Target, a MobA-like NTP transferase domain-containing protein from a Myxococcales bacterium: MECPFSMRSILLAGGQSRRFGEPKALILKGNNPLVVDRYRMLQEIDPNPMILAGQIAHKIRAHLPEAEIIEDSQQGPAAAISQLPHQGLHLVMAVDMPHLDGRDLWSFLTFAEGPAILGTEPATLPCILRLPLDLRVGSSLRAQLTAQNAPHLQPADVSTTRLIQFNTKAAWKALIPP

Starting design, a 65-residue minibinder: MDTLEFMRKIVKKQRKNKEFNKGQRDIAWDLLLYVKKNPDKSEDDYIDKFDKLFEDYVKKEKEKQ

Predicted complex (target, then binder):
Amino acid sequence: MECPFSMRSILLAGGQSRRFGEPKALILKGNNPLVVDRYRMLQEIDPNPMILAGQIAHKIRAHLPEAEIIEDSQQGPAAAISQLPHQGLHLVMAVDMPHLDGRDLWSFLTFAEGPAILGTEPATLPCILRLPLDLRVGSSLRAQLTAQNAPHLQPADVSTTRLIQFNTKAAWKALIPP
Amino acid sequence: MDTLEFMRKIVKKQRKNKEFNKGQRDIAWDLLLYVKKNPDKSEDDYIDKFDKLFEDYVKKEKEKQ
């Protein structure tokens, strides 16, 4: 019996945080950009993750030439996701949770019964979204999740410490000491 | 078989089981790894593996006490 994974994943690697001052996806974790690290982690549960890579798509493609990389038009992640020819539930996550691992995501995927958000209010990511999206309800992932009645879920073993995001270089260094 | 849907059925049956919920992350992950290494096994074999993984988890937790 072959046991393929039925849920595709989408890694949000686009955009530029003003607080961080450069693309978070390209900061080095060891010898590799963070987007590479997070892509390889997703591959533990999805053999073919997709990367949404706004203005840095060419730099990401240089490190991951085999990856499916979606260039967006800076209209936001919901608009970019809506252009995908995919249906059904998709896992969506960003690069800025460096301690989140495949076990956490697998626990979340197996615990959820449909669209859902991992964590507590006001989190929107990681999440499970049903495609295609309906942009009439809003242009943000939060609007889409609200329209799909996605609950916040926290499986017992998924620690909040592994869900910590970084938005500054100081926060990054605190999470990933040299 | 869809591994995720199979696992969702198992988790749903155990949703109110406090012992399972404490170890779900590790049990679910170890079963995924087993399925990946053993793609030719049957659904019944995977259920047997789940039962063993859960039993071993409970035994380990009692030995820590």
């Amino acid at each position: 019996m072959e046991c393929p994974f039925s849920m595709r994943s989408i890694l949000l690697a686009g955009g530029q945080s003003r607080r961080f001052g450069e693309p978070k996806a390209l900061i080095l974790k060891g010898n590799n950009p963070l987007v590479v690290d997070r892509y390889r982690m997703l591959q533990e549960i999805d053999p073919n993750p997709m990367i949404l890579a706004g203005q840095i798509a060419h730099k990401i493609r240089a490190h991951l030439p085999e990856a499916e990389i979606i260039e967006d038009s800076q209209q936001g992640p919901a608009a970019a996701i809506s252009q995908l020819p995919h249906q059904g539930l998709h896992l969506v996550m960003a690069v800025d949770m460096p301690h989140l691992d495949g076990r956490d995501l697998w626990s979340f995927l197996t615990f959820a019964e449909g669209p859902a958000i991992l964590g507590t209010e006001p989190a929107t990511l990681p999440c499970i979204l049903r495609l295609p999206l309906d942009l009439r309800v809003g242009s943000s992932l939060r609007a889409q999740l609200t329209a799909q009645n996605a609950p916040h879920l926290q499986p017992a073993d998924v620690s909040t410490t592994r869900l910590i995001q970084f938005n500054t270089k100081a926060a990054w260094k605190a999470l990933i000491p040299p | 078989m869809d591994t995720l849907e199979f696992m969702r059925k198992i988790v749903k049956k155990q949703r109110k089981n406090k012992e399972f919920n404490k170890g779900q992350r590790d049990i679910a992950w170890d079963l995924l790894l087993y399925v990946k290494k053993n793609p030719d096994k049957s659904e019944d074999d995977y259920i047997d593996k789940f039962d063993k993984l859960f039993e071993d988890y409970v035994k380990k937790e009692k030995e820590k006490q």

The site centers on the target's helical stretch from Gly102 to Phe111, flanked by Glu44, Ile45, Arg162 and loops carrying Phe5, Met7, Asp101, Glu113 and Asp157. The binder meets it with two helices. Every structure and binding outcome here is a computational prediction, not a measurement. Each mutant is built from and compared with the reference, the best design so far.

Q: What does M7V/N21M/L32F do to the starting design?

A: Predicted binding is reduced. On the first helix, Val7 keeps methionine's contacts with the target's Trp106 and Thr110. On the second, Met21 reaches the target's Phe111, and Phe32 adds target Ile45 to leucine's contact with Trp106. The binder's Trp29 loses touch with target Glu44, but the contacts do not clearly explain the setback.

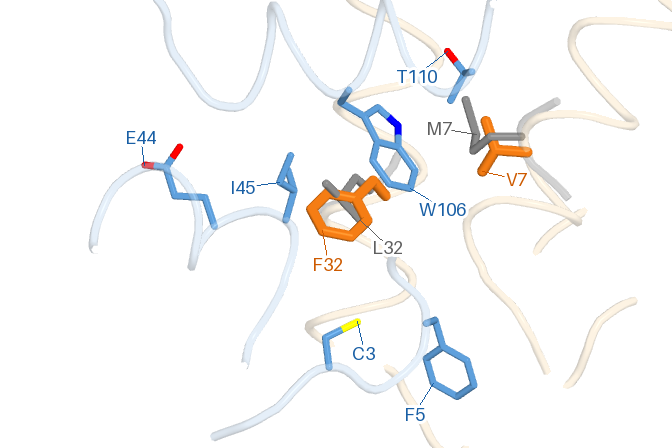
L32F and M7V near the target's Ile45, Trp106 and Thr110, with old side chains gray, new ones orange and target residues blue. In every panel, a dashed line is a polar contact in that particular model; the description keeps to bonds found in a majority of the models.

Q: How does D2K/A28L/K36N fare?

A: It is a far poorer predicted binder, with no reliable placement on the target. Asn36 is shorter than the lysine that lies against the target's Phe5 and hydrogen-bonds to its Glu44 backbone. Lys2 reverses a charge in a peripheral loop, and Leu28 adds bulk near target Trp106. Any of these could contribute.

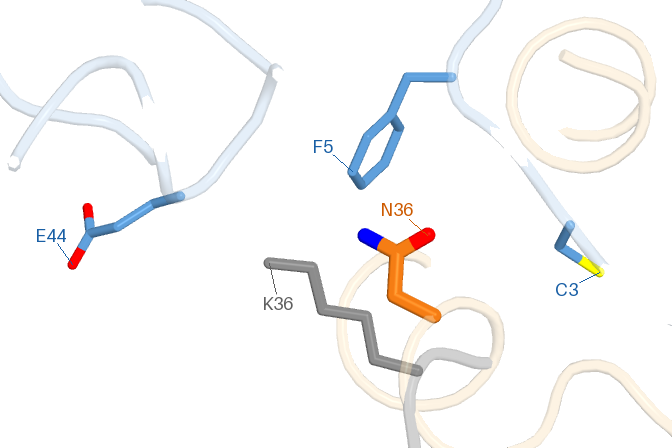
K36N laid onto the reference pose, near the target's Phe5 and Glu44.

Q: What follows from Q24A/K36L?

A: Predicted binding is reduced. Gln24 hydrogen-bonds to the target's Ser107 and Thr110, whereas Ala24 rests against its Phe111 and bonds through the backbone to its Asp157. Leu36 touches target Pro4 but gives up lysine's contacts with Phe5 and the Glu44 backbone. Both changes sacrifice side-chain hydrogen bonds, and their effects cannot be separated here.

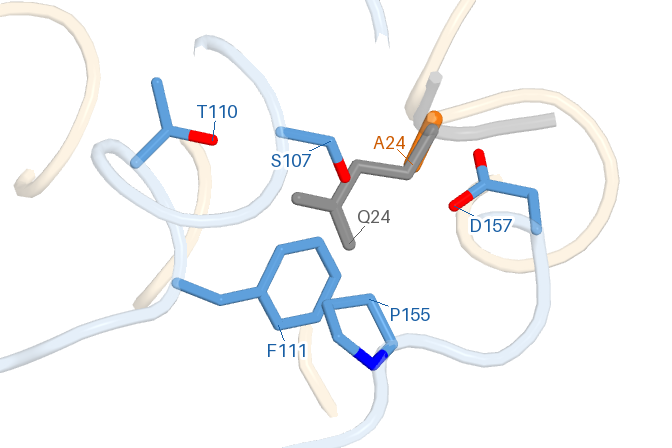
Q24A beside the target's Ser107, Thr110, Phe111 and Asp157.

Q: And Q24A/A28L?

A: Predicted binding is greatly improved, and this mutant becomes the reference. Ala24 again meets the target's Phe111 and Asp157, while Leu28 keeps alanine's backbone hydrogen bond to target Trp106. The binder's Leu4 gains target Phe5, and its Arg15 lies less closely against target Glu113.

A small residue at 24 with a larger nonpolar one a turn away may suit this aromatic surface, though Leu28 shows no new contact. Each change has also appeared in a poorer mutant, so the pairing, or keeping Lys36, may matter.

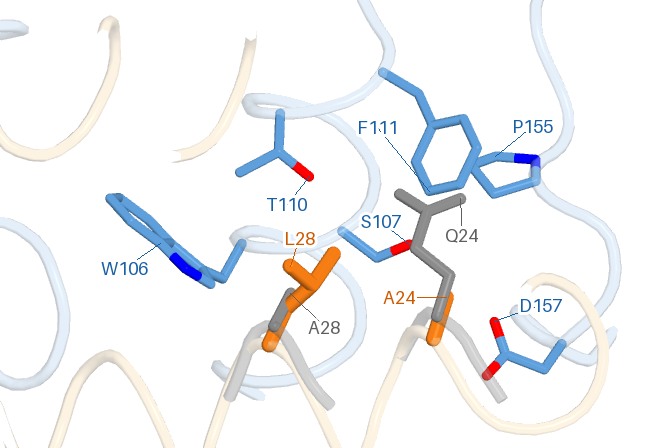
Q24A and A28L near the target's Trp106, Thr110, Phe111 and Asp157.

Q: With Ala24 and Leu28 in place, what does L4Y/R8D/D26N do?

A: Predicted binding falls sharply, and no dependable complex emerges. Leu4 nestles among the target's Phe5, Met7, Trp106, Leu109 and Thr110, where tyrosine may be too large. Arg8 hydrogen-bonds to the backbone of target Leu109 and Ala112, a role that short, acidic aspartate is unlikely to fill. Asn26 cannot keep aspartate's salt bridge to target Arg103.

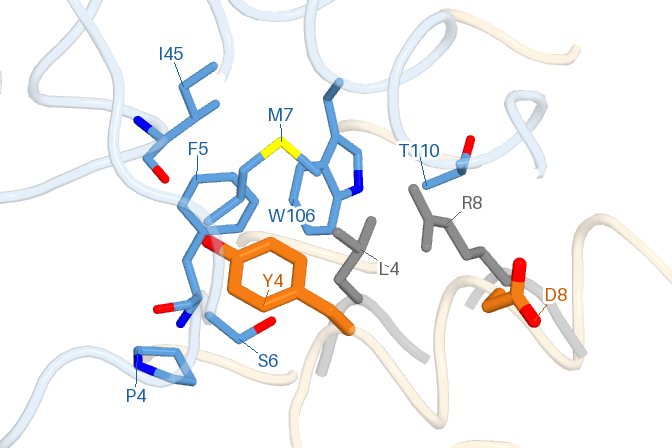
L4Y and R8D laid onto the reference pose, with the target's Phe5, Met7, Trp106 and Thr110.

Q: What about M7V/K12R/D26T?

A: This is a better predicted binder and the new reference. Lys12 has no steady partner, but Arg12 forms a salt bridge with the target's Glu113, a plausible source of the gain. Val7 touches both Trp106 and Thr110 of the target, and the binder's Phe20 now meets target Phe111. Thr26 gives up the salt bridge to target Arg103, which therefore seems dispensable. All three changes carry forward.

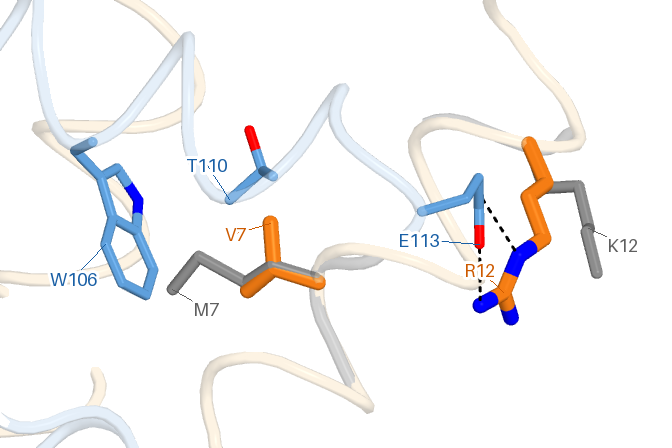
M7V and K12R with the target's Trp106, Thr110 and Glu113.

Q: What happens when R12K/A24Q/L28A restores three starting residues?

A: Predicted binding is strongly reduced. Lys12 loses the salt bridge to the target's Glu113. Gln24 regains its hydrogen bonds to target Ser107 and Thr110, and Ala28 keeps the backbone bond to target Trp106, but binder positions 11, 20 and 24 all lose contact with target Phe111. Covering that ring may be worth more than glutamine's hydrogen bonds.

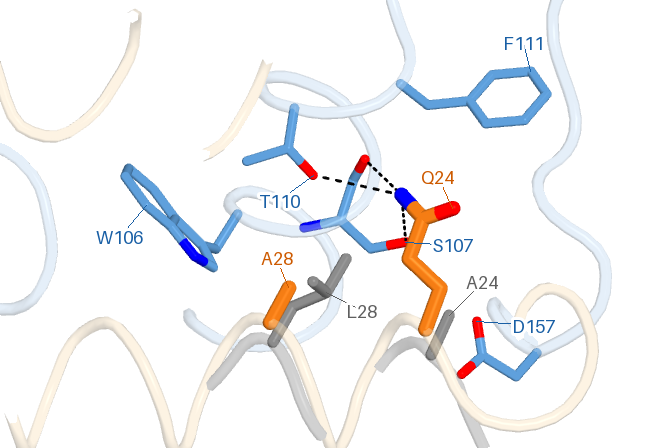
A24Q and L28A near the target's Trp106, Ser107, Thr110 and Phe111.

Q: How does R8S/G23L compare with the reference?

A: It is a much poorer predicted binder, and its position is uncertain. Serine is probably too short to replace Arg8's hydrogen bonds to the target's Leu109 and Ala112 backbone. Leu23 also adds a side chain where glycine only grazes target Asp157, so either change could be responsible.

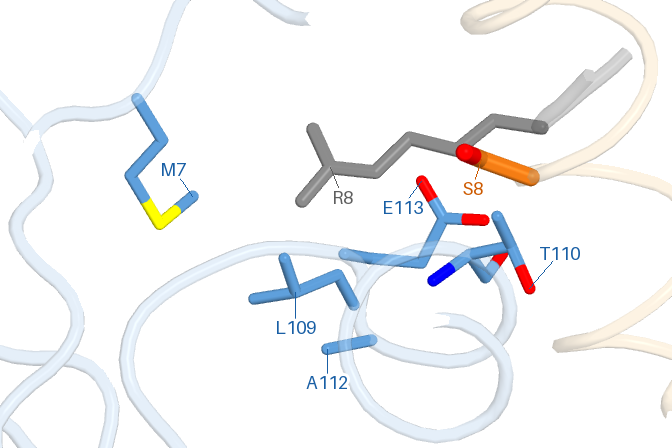
R8S laid onto the reference pose, near the target's Leu109, Thr110 and Ala112.

Q: What is the effect of F20Y/R25Y?

A: Predicted binding drops steeply, leaving no trustworthy arrangement to inspect. Arg25 forms salt bridges with the target's Asp101 and Asp104, which neutral tyrosine cannot do. Tyr20 adds a hydroxyl to the ring that meets target Phe111. The lost charge is a likely cause, but it is not tested alone.

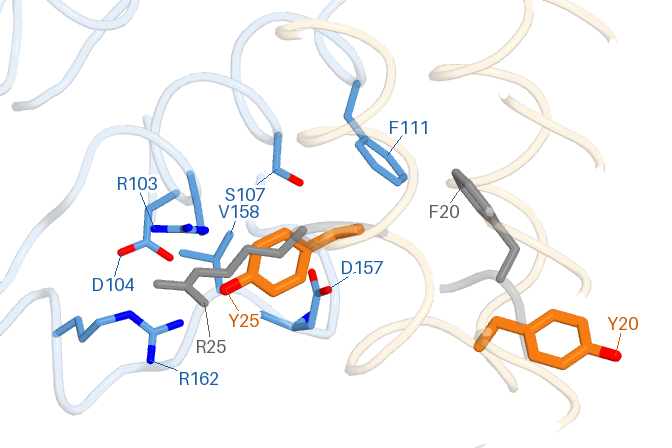
R25Y and F20Y laid onto the reference pose, with the target's Asp104, Phe111 and Asp157.

Q: How does R15E/F20Y/A24G turn out?

A: The mutant is a far poorer predicted binder that settles into no clear pose. Arg15 hydrogen-bonds to the target's Phe111 backbone and pairs with its Glu113, which would be expected to repel glutamate. Gly24 removes a methyl group from beside target Phe111 and may loosen the helix, while Tyr20 alters another neighbor of that ring.

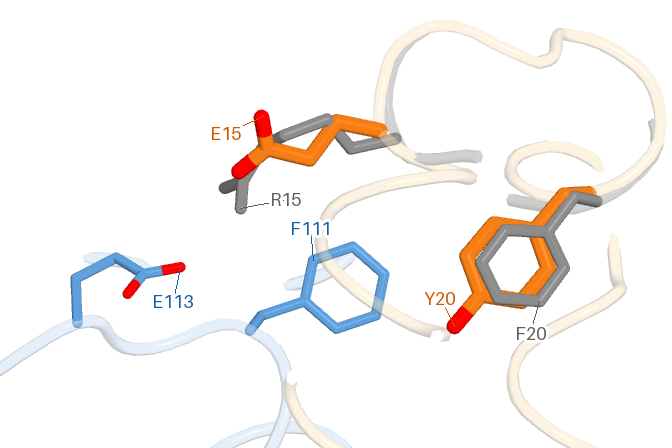
R15E and F20Y laid onto the reference pose, beside the target's Phe111 and Glu113.

Q: What does L4W/R25E/L32M do?

A: Predicted binding is greatly reduced, with no credible docking. Tryptophan may overfill the nonpolar hollow that holds Leu4, and Glu25 brings negative charge toward the target's Asp101 and Asp104. Met32, replacing a leucine against target Trp106, is chemically the mildest change, though its own effect is unknown.

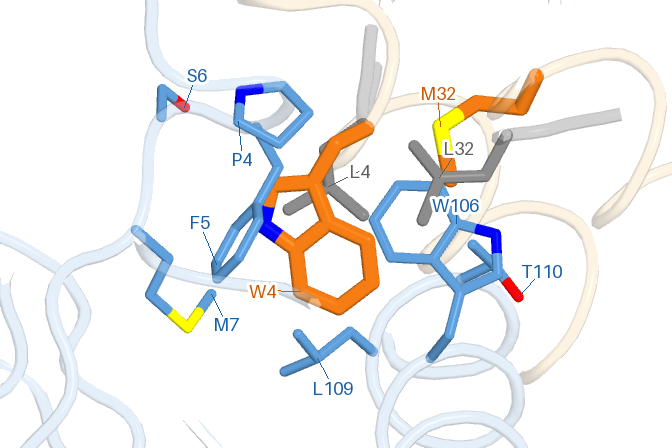
L4W and L32M laid onto the reference pose, near the target's Phe5, Met7 and Trp106.

Q: And R25H/L32E?

A: This too is a much poorer predicted binder, although its contacts can be read. His25 hydrogen-bonds to the target's Asp104, but arginine's salt bridges to Asp101 and Asp104 are gone. Glu32 still touches target Trp106, placing a charge against an aromatic face, which is probably costly. The binder's Asp2, Thr3 and Arg15 also lose contacts.

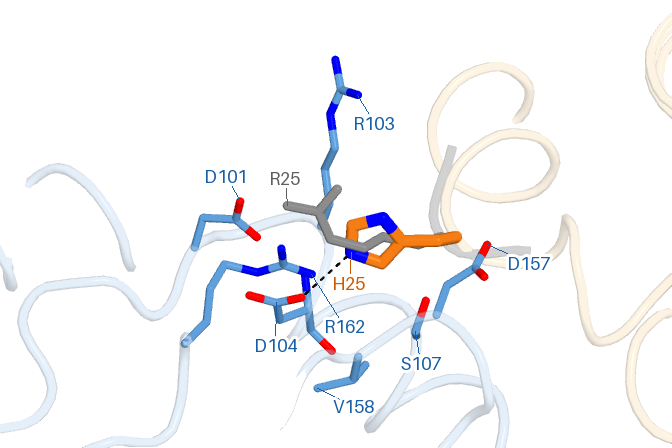
R25H among the target's Asp101, Arg103, Asp104 and Asp157.

Q: What comes of A24L/L28R?

A: Predicted binding is sharply reduced, and the binder cannot be placed with confidence. Leucine may be too large for alanine's spot by the target's Phe111, and Arg28 puts a long, charged side chain near target Trp106. Both could prevent the second helix from lying close.

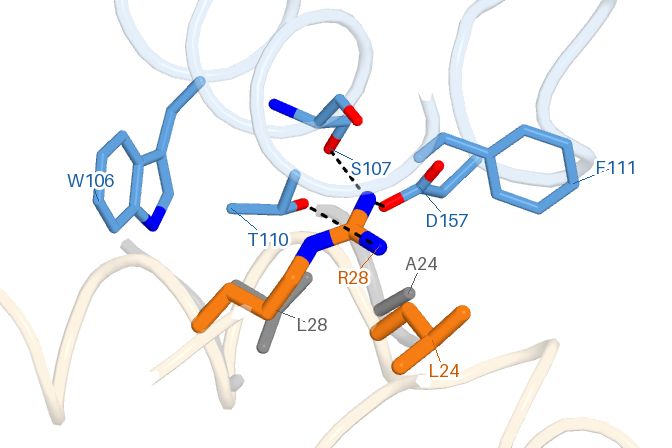
L28R and A24L laid onto the reference pose, near the target's Trp106, Thr110 and Phe111.

Q: How does G23L/L28S/K41L perform?

A: It is a far poorer predicted binder. Leu23 finds no steady partner, and Leu41, in a loop, only brushes the target's Met1. Ser28 keeps the backbone bond to target Trp106, yet the first helix loses contacts: Val11 with target Thr110, Arg12's salt bridge to Glu113, and Arg15's bond to the Phe111 backbone. Leu28 may help seat both helices, though the other changes leave this uncertain.

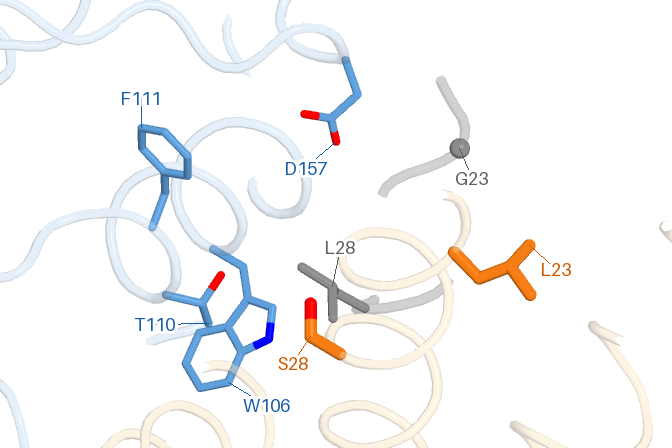
L28S and G23L with the target's Trp106, Phe111 and Asp157.

Q: What results from T3W/L28W/W29Y?

A: Predicted binding is heavily reduced, and the modelled complex is unreliable. Trp29 spans the target's Glu44, Ile45, Gly102, Arg103 and Trp106, a surface that tyrosine may cover less well. Tryptophans at binder positions 3 and 28 could also crowd target Trp106 from different sides.

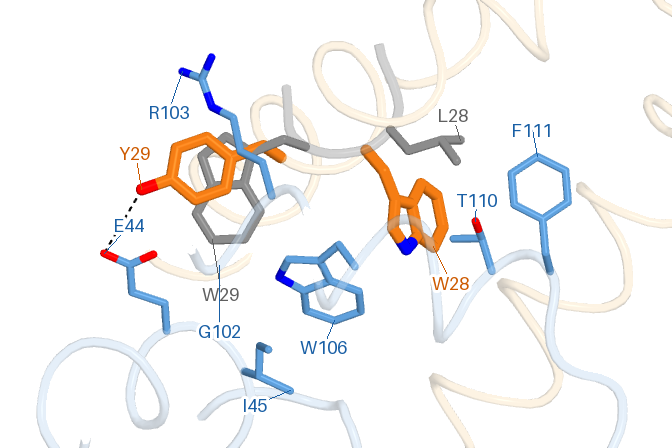
W29Y and L28W laid onto the reference pose, with the target's Ile45, Arg103 and Trp106.

Q: What does T3I/N21R do?

A: Predicted binding is essentially unchanged, and the reference stays. Ile3 loses threonine's hydrogen bond to the target's Pro4 backbone and makes only light contact nearby. Arg21, like asparagine, just skims target Ala156 and Asp157. Both positions appear to tolerate these changes.

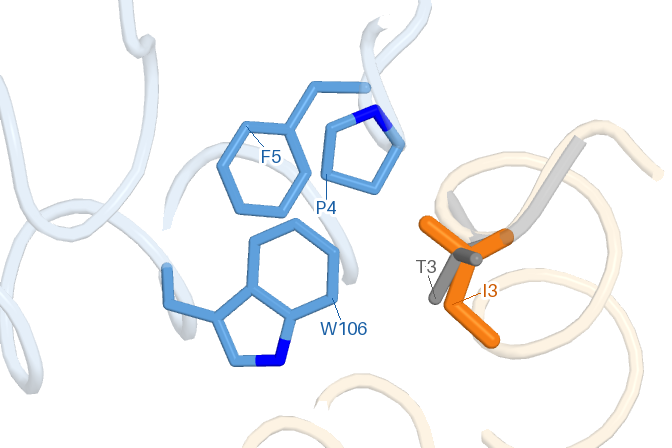
T3I beside the target's Pro4, Phe5 and Trp106.

Q: How does D2Q/L4S/G23Y fare?

A: It is a much poorer predicted binder, without a convincing pose. Small, polar serine would leave Leu4's hollow largely empty. Gln2 replaces an aspartate that hydrogen-bonds to the target's Ser6, and Tyr23 adds bulk near target Asp157. The blame cannot be assigned to one change.

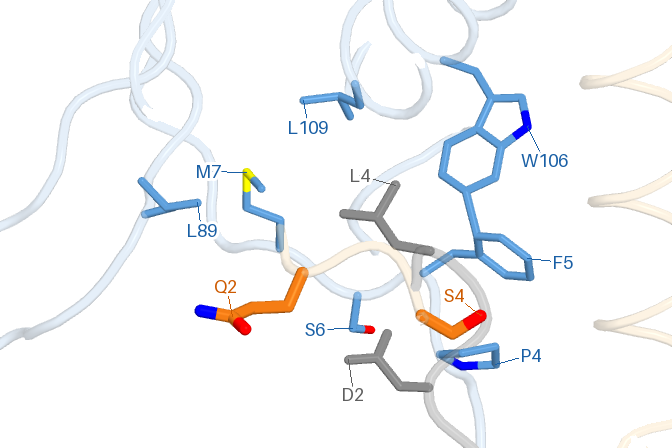
L4S and D2Q laid onto the reference pose, near the target's Phe5, Ser6, Met7 and Trp106.

The best design overall carries M7V/K12R/Q24A/D26T/A28L. It is a far better predicted binder than the starting design, with a confidently modelled interface.

Final design: MDTLEFVRKIVRKQRKNKEFNKGARTILWDLLLYVKKNPDKSEDDYIDKFDKLFEDYVKKEKEKQ

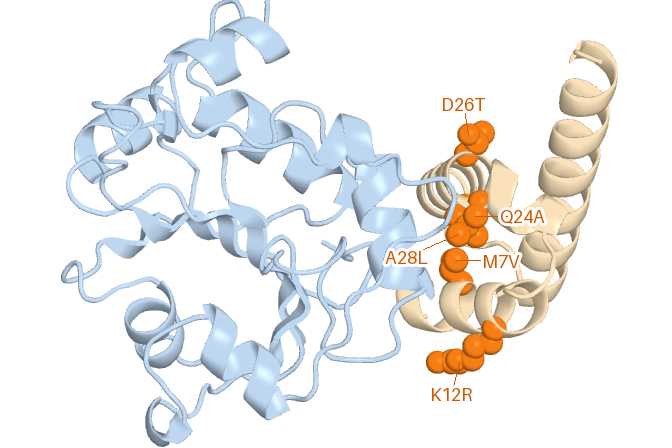
The whole final complex, with the target pale blue, the binder pale orange and side chains that differ from the start as orange spheres.

What this target wants has to be inferred from changes made in groups. The predictions favor nonpolar cover for its Trp106, Thr110 and Phe111, supplied by the binder's Leu4, Val7, Val11, Phe20, Ala24, Trp29 and Leu32. Size appears to matter: medium nonpolar side chains suit positions 4 and 28, alanine suits 24 when paired with Leu28, and glycine is best kept at 23.

Around that core, the predictions favor long, positive side chains: Arg8 for the target's Leu109 and Ala112 backbone, Arg12 and Arg15 for its Glu113, Arg25 for its Asp101 and Asp104, and Lys36 for its Glu44 backbone. Binder positions 3, 21 and 26 look more forgiving.

The changes to avoid are those that accompany poorer predicted binding: acidic residues at 8, 15, 25 or 32, loss of the positive charge at 8, 25 or 36, large rings or serine at 4 or 28, and added bulk at 23 or 24.